# Side-chain replacements in a minibinder against an NTF2 family protein

A binder must pay for the water it displaces, and a surface of mixed chemistry makes that difficult: nonpolar groups need close cover, while polar neighbours need partners or continued access to solvent. The target here, a nuclear transport factor 2 (NTF2) family protein from Actinomycetes, posed this problem across a site built from loops, strands and a helix. All structures and binding outcomes below came from computation, and none was measured.

Target sequence: MLFAALVTAGCGAGSASGADAPKTDDRGEITQQIYRFYATMEDRQFDKLNTVLADGVVVKTPFGTTTGRDKVIAQTAEAAKQEDRAQHVVTNVLVDVNGDKATVRAFVDQLIGSSKTPQGKMGPQPTTTVSSLMRYEATKTPDGWRLSHIEGDVLWAAQAPAGQ

Starting binder sequence: MTEKEKRVMNDVDILMTEARQYGGGEEEYKALKKLLDELIEEYGFDNAEEVKKLVDKKYDEFVAEMKRKSQ

The predicted pose of the binder on its target:
Amino acid sequence: MLFAALVTAGCGAGSASGADAPKTDDRGEITQQIYRFYATMEDRQFDKLNTVLADGVVVKTPFGTTTGRDKVIAQTAEAAKQEDRAQHVVTNVLVDVNGDKATVRAFVDQLIGSSKTPQGKMGPQPTTTVSSLMRYEATKTPDGWRLSHIEGDVLWAAQAPAGQ
Amino acid sequence: MTEKEKRVMNDVDILMTEARQYGGGEEEYKALKKLLDELIEEYGFDNAEEVKKLVDKKYDEFVAEMKRKSQ
């Protein structure tokens, strides 16, 4: 129960050092932006992506590349008119920060099901699950960290059998 | 339909689901077509032309659907 920090807490532990003021947790903030990217899309609050994506963001997929925040937001909002609803599970997030730039590697599992189930109610099981290795880049702006590159590779996927 | 054919058609449906999530227009449709052709080749069917006809039909339906929704 005795902590070394508690033993030194009454001694000048950090409180007088202005030069060593606590720094922003860049890894934590970048990880939050990745979570916000998916949560914002899942909640269909696309205008909030203006605070997540860099102005010149690049989204690169096997289906094409979209460049520019406004274009990404518009394309994402249009795609959300489909019947499908997705949930994203982000794991094993590795963030490397170098100054005002960062790279991120993560696994993302996407569970896709019917959009006809109202939010907050239990729906049928997902029809499609896609696991991807995702890579992101982030840049620090005066207003905080923004995602500047999003790219991923599908590792595997599963689909529920069609009924007979 | 054989089990191998069922598996490739499941993968086709997955790729089309991902393509719907991405969206886009003619360049994206061409990229999907290329991915579907590569998928068929990777599987390696004795009746590859027959499988390609099935996949091409689903591709054409996908493109028509996307164009209707985009107006």

The 71-residue binder initially laid Ile14, Thr17 and Glu18 of its first helix against the target's strands. Binder Glu18, Ala19 and Tyr22, with Ala31, Leu32 and Leu35 of the second helix, surrounded the target's loop residue Phe63. Each trial modified the incumbent, the best design up to that point, and was compared with it.

## 1. R20A

R20A left predicted affinity about the same, and the starting design remained the incumbent. In the binder's first helix, alanine rested against target Gln82 as arginine had, suggesting that the long, charged side chain added little here.

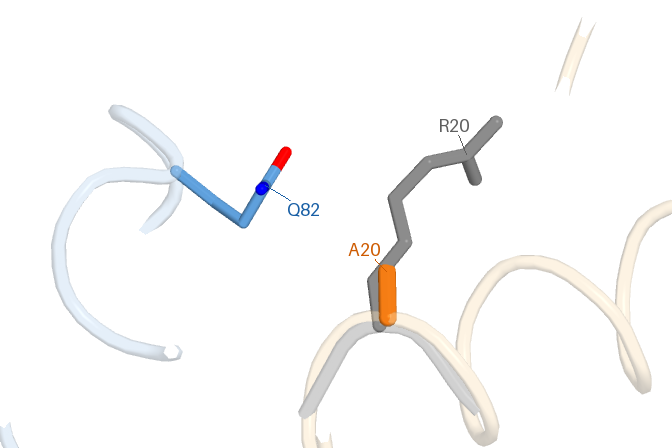
R20A beside target Gln82, with the old side chain in gray, the new one in orange and the target in blue. In every panel, a dashed line is a polar contact in that particular model; the text follows the consensus of the predictions, so the two can differ.

## 2. A19L

The replacement A19L was predicted to boost binding and was carried forward. Like alanine, leucine at this first-helix position met target Phe63, but its larger hydrocarbon surface probably covered the ring better. Binder Lys69 also gained contact with target Gln82.

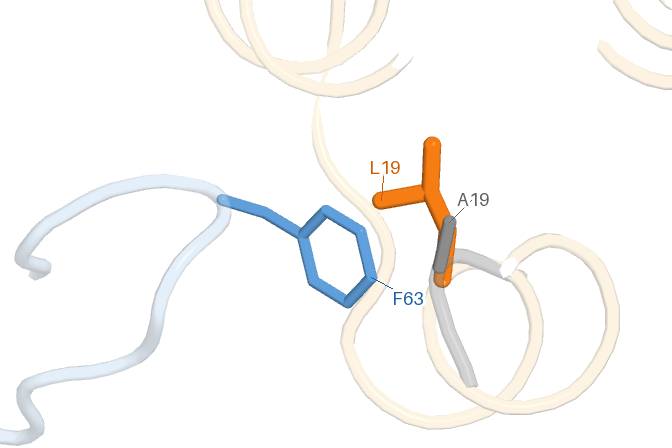
A19L shown with target Phe63.

## 3. G23I and G24Y

Together, G23I and G24Y were expected to reduce affinity. The binder's loop glycines had only grazed the target helix. Now the Ile23 backbone hydrogen-bonded to target Gln82, and Tyr24 lay against target Gln75 and Ala79. However, the binder shifted, and its Ile14 lost target Ala157 and Gln159, so losses along the strand may have outweighed the gains.

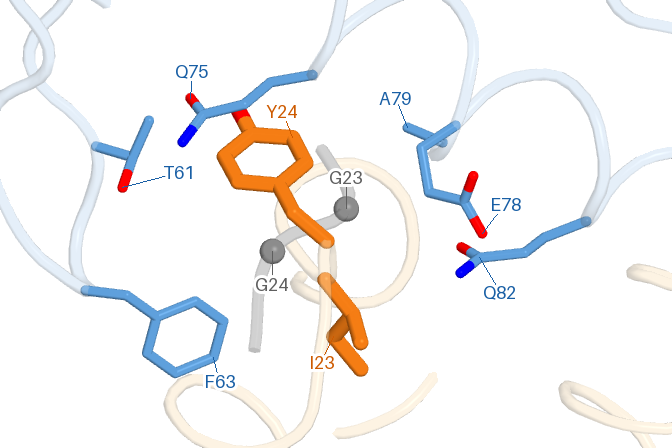
G23I and G24Y with target Gln75, Glu78, Ala79 and Gln82.

## 4. I14V

The calculation was essentially indifferent to I14V, and isoleucine stayed. Valine, one carbon smaller, kept this first-helix position against target Ala157 but no longer reached Gln159, a contact that appeared dispensable.

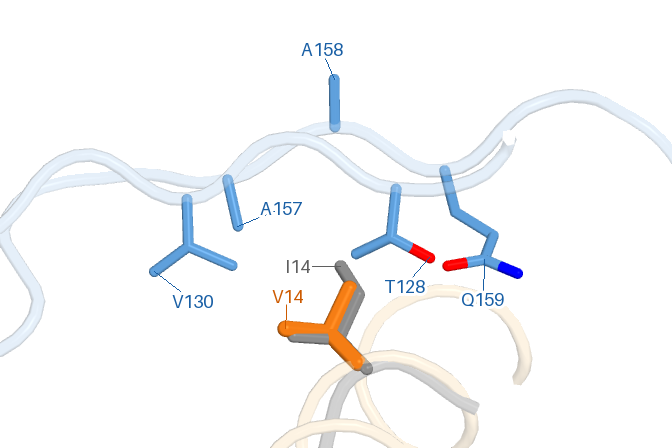
I14V near target Ala157, Ala158 and Gln159.

## 5. R20L

Predicted affinity was lower with R20L. In the incumbent, binder Arg20 only brushed target Ala79, Gln82 and Asp84. Leucine settled against Gln82, while binder Met66 lost its contact with that residue. A branched hydrocarbon may have been a poor match for this polar edge.

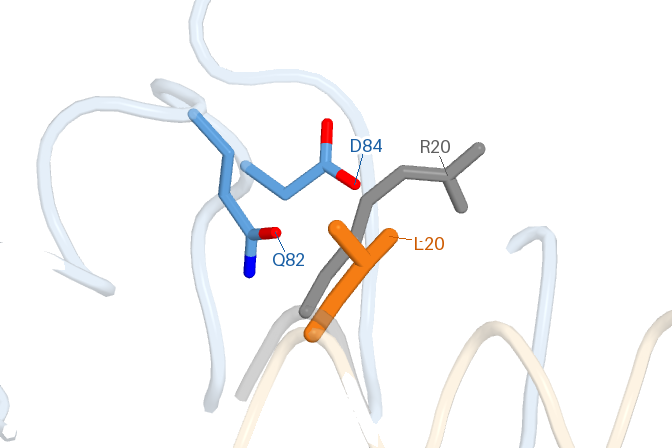
R20L with target Gln82 and Asp84.

## 6. R20W

R20W was strongly disfavored by the calculation. No reliable binding arrangement emerged, so there were no new contacts to compare with arginine's light ones. The rigid indole was plausibly too bulky for the position.

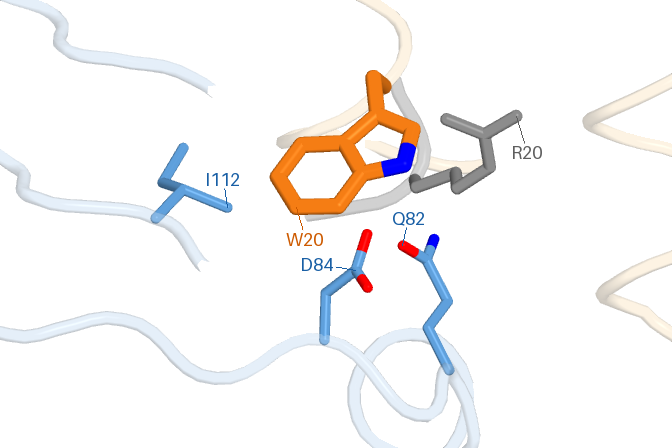
R20W alongside target Gln82, Asp84 and Ile112.

## 7. L19P

L19P was predicted to diminish binding sharply. Binder Leu19 had lain against target Phe63, whereas the variant could not be placed with confidence. Proline lacks the amide hydrogen needed for helical hydrogen bonding and probably distorted the first helix.

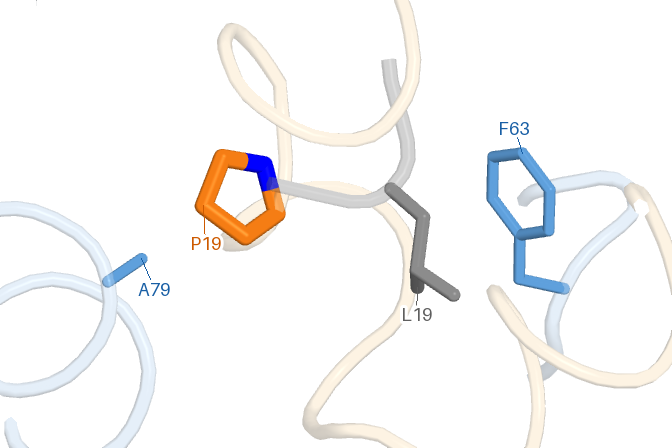
L19P laid onto the incumbent's pose, with target Phe63 and Ala79.

## 8. L35V

The replacement L35V was expected to hurt. From the binder's second helix, leucine had reached both Pro62 and Phe63 of the target, but valine reached only Pro62. The shorter side chain probably left part of the aromatic ring uncovered.

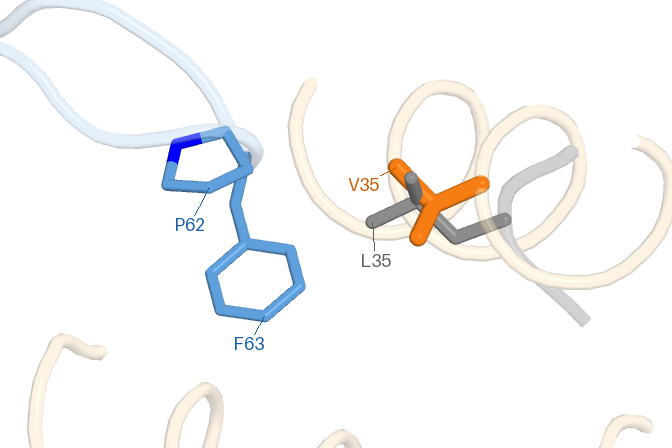
L35V beside target Pro62 and Phe63.

## 9. R20I and Y22L

With R20I and Y22L combined, predicted affinity was far lower. Binder Arg20 had made only glancing contacts, but Tyr22 had packed against target Thr61, Phe63 and Gln75 and formed hydrogen bonds nearby. The variant gave no trustworthy pose, and the penalty could not be assigned to either replacement.

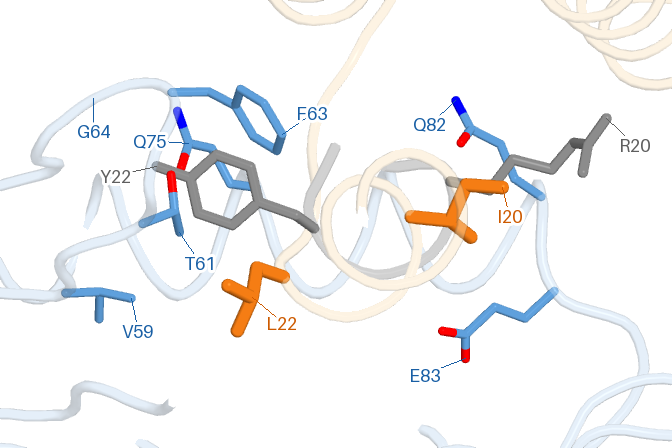
R20I and Y22L with target Thr61, Phe63, Gln75 and Gln82.

## 10. E18H

E18H was disfavored by the calculation. Glutamate in the first helix had touched target Phe63 and Val130, and histidine retained only Phe63. Binder Tyr22 also lost its hydrogen bonds to target Gly64 and Gln75, suggesting that the imidazole disturbed the seating of the helix end.

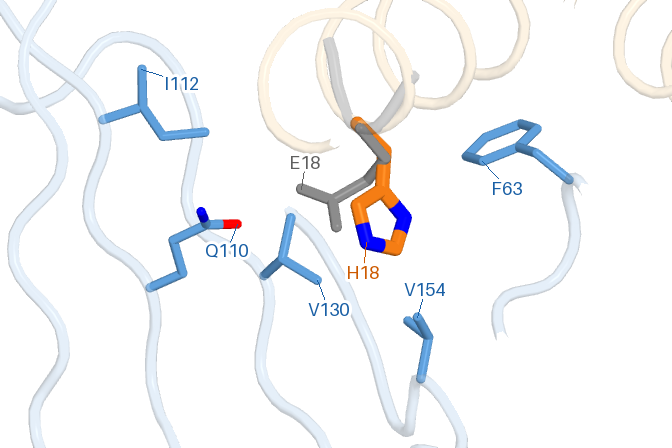
E18H among target Phe63, Gln110, Ile112, Val130 and Val154.

## 11. E18N

Predicted affinity was little changed by E18N, which was not adopted. Asparagine also kept target Phe63 and gave up Val130, so that loss alone was unlikely to explain histidine's result. This time binder Tyr22 lost its bond to target Gly64 but kept the one to Gln75, and binder Ser70 gained a hydrogen bond to target Glu78.

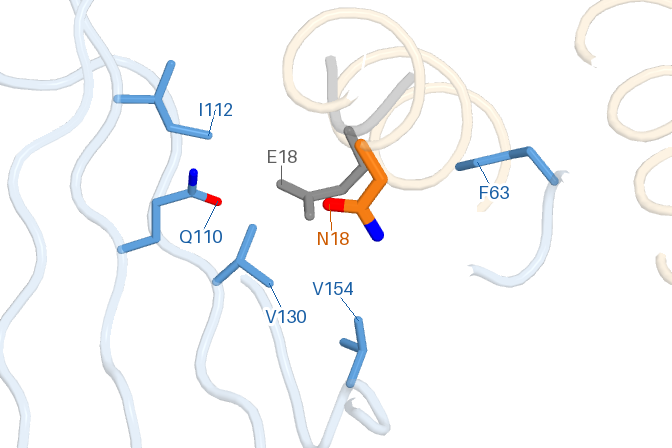
E18N among target Phe63, Gln110, Ile112, Val130 and Val154.

## 12. L15Y and T17N

The first-helix pair L15Y and T17N was predicted to diminish binding. Binder Tyr15 leaned on target Phe63, which leucine had scarcely reached. Binder Asn17 exchanged threonine's packing against target Ile112 and Thr128 for a hydrogen bond to Thr128. That exchange may have been costly, although neither replacement was tested alone.

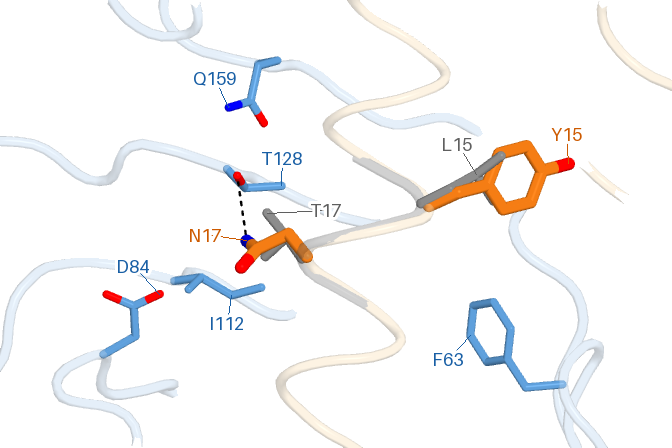
L15Y and T17N with target Phe63, Ile112 and Thr128.

## 13. G24H

G24H was expected to reduce affinity. The loop position traded a faint contact with target Gln75 for faint ones with Glu78 and Gln82. Binder Tyr22 lost its packing against target Gln75 and its bond to Gly64, so the added side chain apparently unsettled a neighbour while contributing little itself.

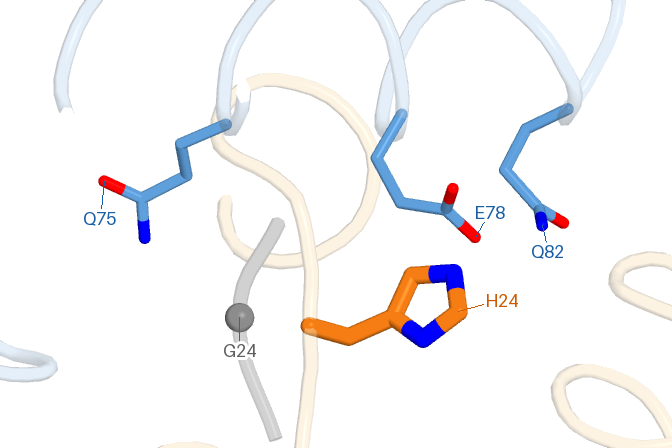
G24H near target Gln75, Glu78 and Gln82.

## 14. Y22V

Y22V was predicted to boost binding greatly and joined A19L in the incumbent. At the end of the first helix, valine gave up tyrosine's hydrogen bonds to target Gly64 and Thr66 and its packing against Gln75. It kept contact with target Thr61 and Phe63 and the backbone hydrogen bond to Gln75. Binder Lys69 gained a salt bridge to target Glu83. A compact nonpolar group may have fitted more easily, and tyrosine's bonds may barely have repaid the dehydration of its hydroxyl.

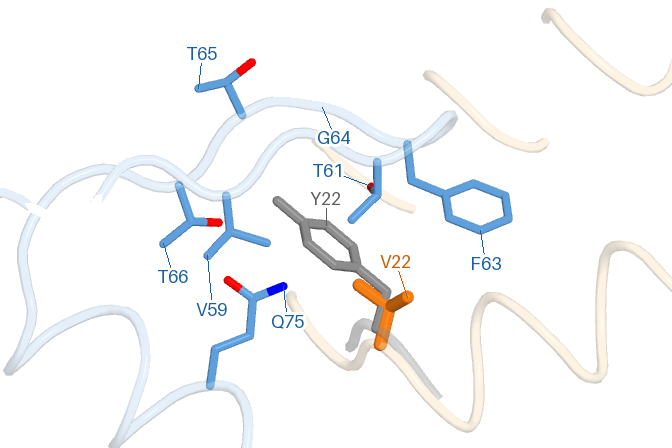
Y22V with target Thr61, Phe63, Gly64, Thr66 and Gln75.

## 15. V22H

Predicted affinity was lower with V22H, so valine stayed. Histidine preserved valine's contacts and added hydrogen bonds to target Thr61 and Gln75. The contacts alone did not explain the decline, but as with tyrosine, burying a polar ring may have cost more than its bonds returned.

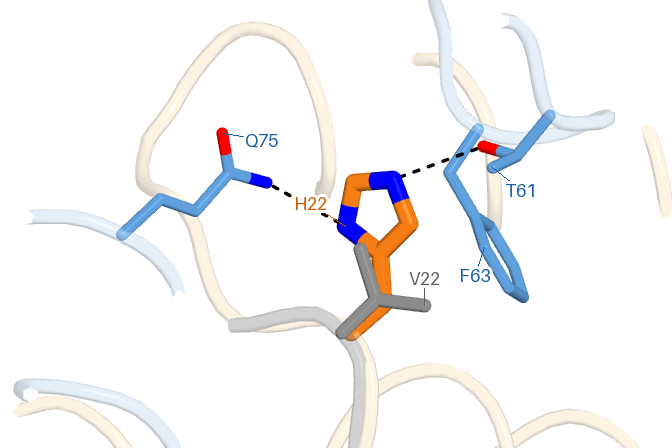
V22H beside target Thr61, Phe63 and Gln75.

## 16. G24Q

G24Q was expected to hurt severely. Glutamine only skimmed target Glu78, as glycine had Gln75. The backbones of binder Val22 and Gly23 lost their hydrogen bonds to target Gln75, which bonded to binder Glu28 instead. Glycine permits backbone angles that are difficult for other residues, and a loop needing that freedom would account for every result at this position.

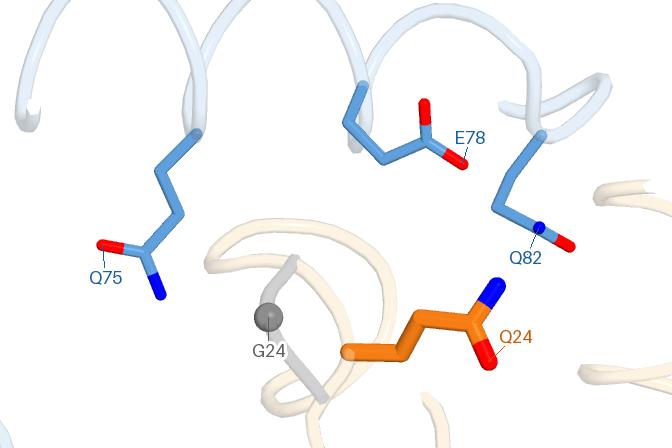
G24Q near target Gln75, Glu78 and Gln82.

## 17. D13G and E18M

D13G and E18M together were expected to enhance affinity, and both entered the incumbent. Where binder Asp13 had rested against target Gln159, glycine formed a backbone hydrogen bond, and its first-helix neighbours Asn10 and Thr17 also bonded to that glutamine. Binder Met18 kept target Phe63 but lost Val130. Either closer pairing with the strand or removal of a charge beside the ring could have helped, and the trial did not separate them.

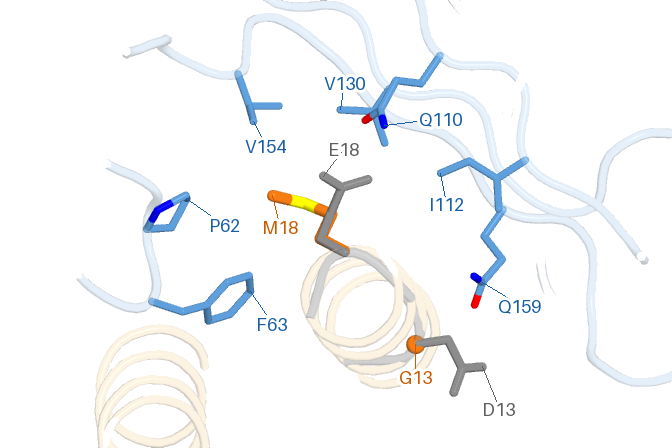
D13G and E18M with target Phe63, Val130 and Gln159.

## What the target asked of a binder

The best design overall carried D13G, E18M, A19L and Y22V, and its predicted affinity was far higher than that of the starting design.

Final binder sequence: MTEKEKRVMNDVGILMTMLRQVGGGEEEYKALKKLLDELIEEYGFDNAEEVKKLVDKKYDEFVAEMKRKSQ

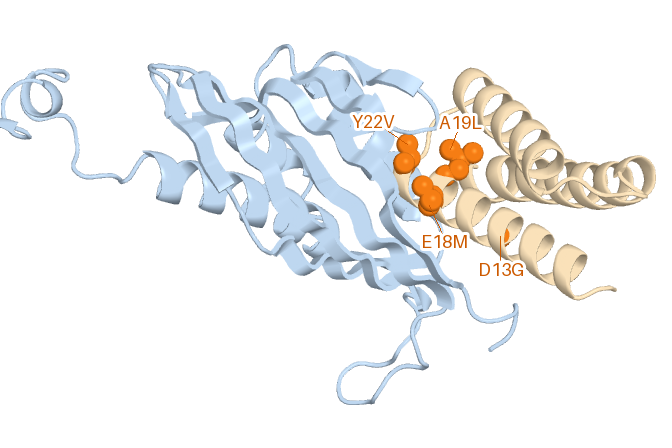
The final complex, with the target in pale blue, the binder in pale orange and the side chains that differ from the start as orange spheres.

The predictions favored nonpolar cover for target Phe63: leucine at binder positions 19 and 35 and a compact valine at 22, alongside Ala31 and Leu32. Binder position 18 accepted glutamate or asparagine, and methionine was favored in company with Gly13. Against the target's strands, the preferred design kept Thr17, while position 14 tolerated isoleucine or valine.

Polar contacts bordered this core in the confidently modelled final interface. The backbone of binder residues 22 and 23 bonded to target Gln75, with glycine preferred at 24, and binder Asn10, Gly13 and Thr17 engaged target Gln159. Binder Arg20 and Lys69 formed salt bridges with target Asp84 and Glu83, respectively, although alanine had been tolerated at 20 in the starting design.

The calculation disfavored proline at binder position 19, large hydrophobic groups at 20, histidine at 18, polar rings at 22, the side chains tried at 24 and shortening at 35. Added hydrogen bonds did not by themselves raise predicted affinity, which seemed to depend more on a close fit around target Phe63 and an undisturbed binder loop.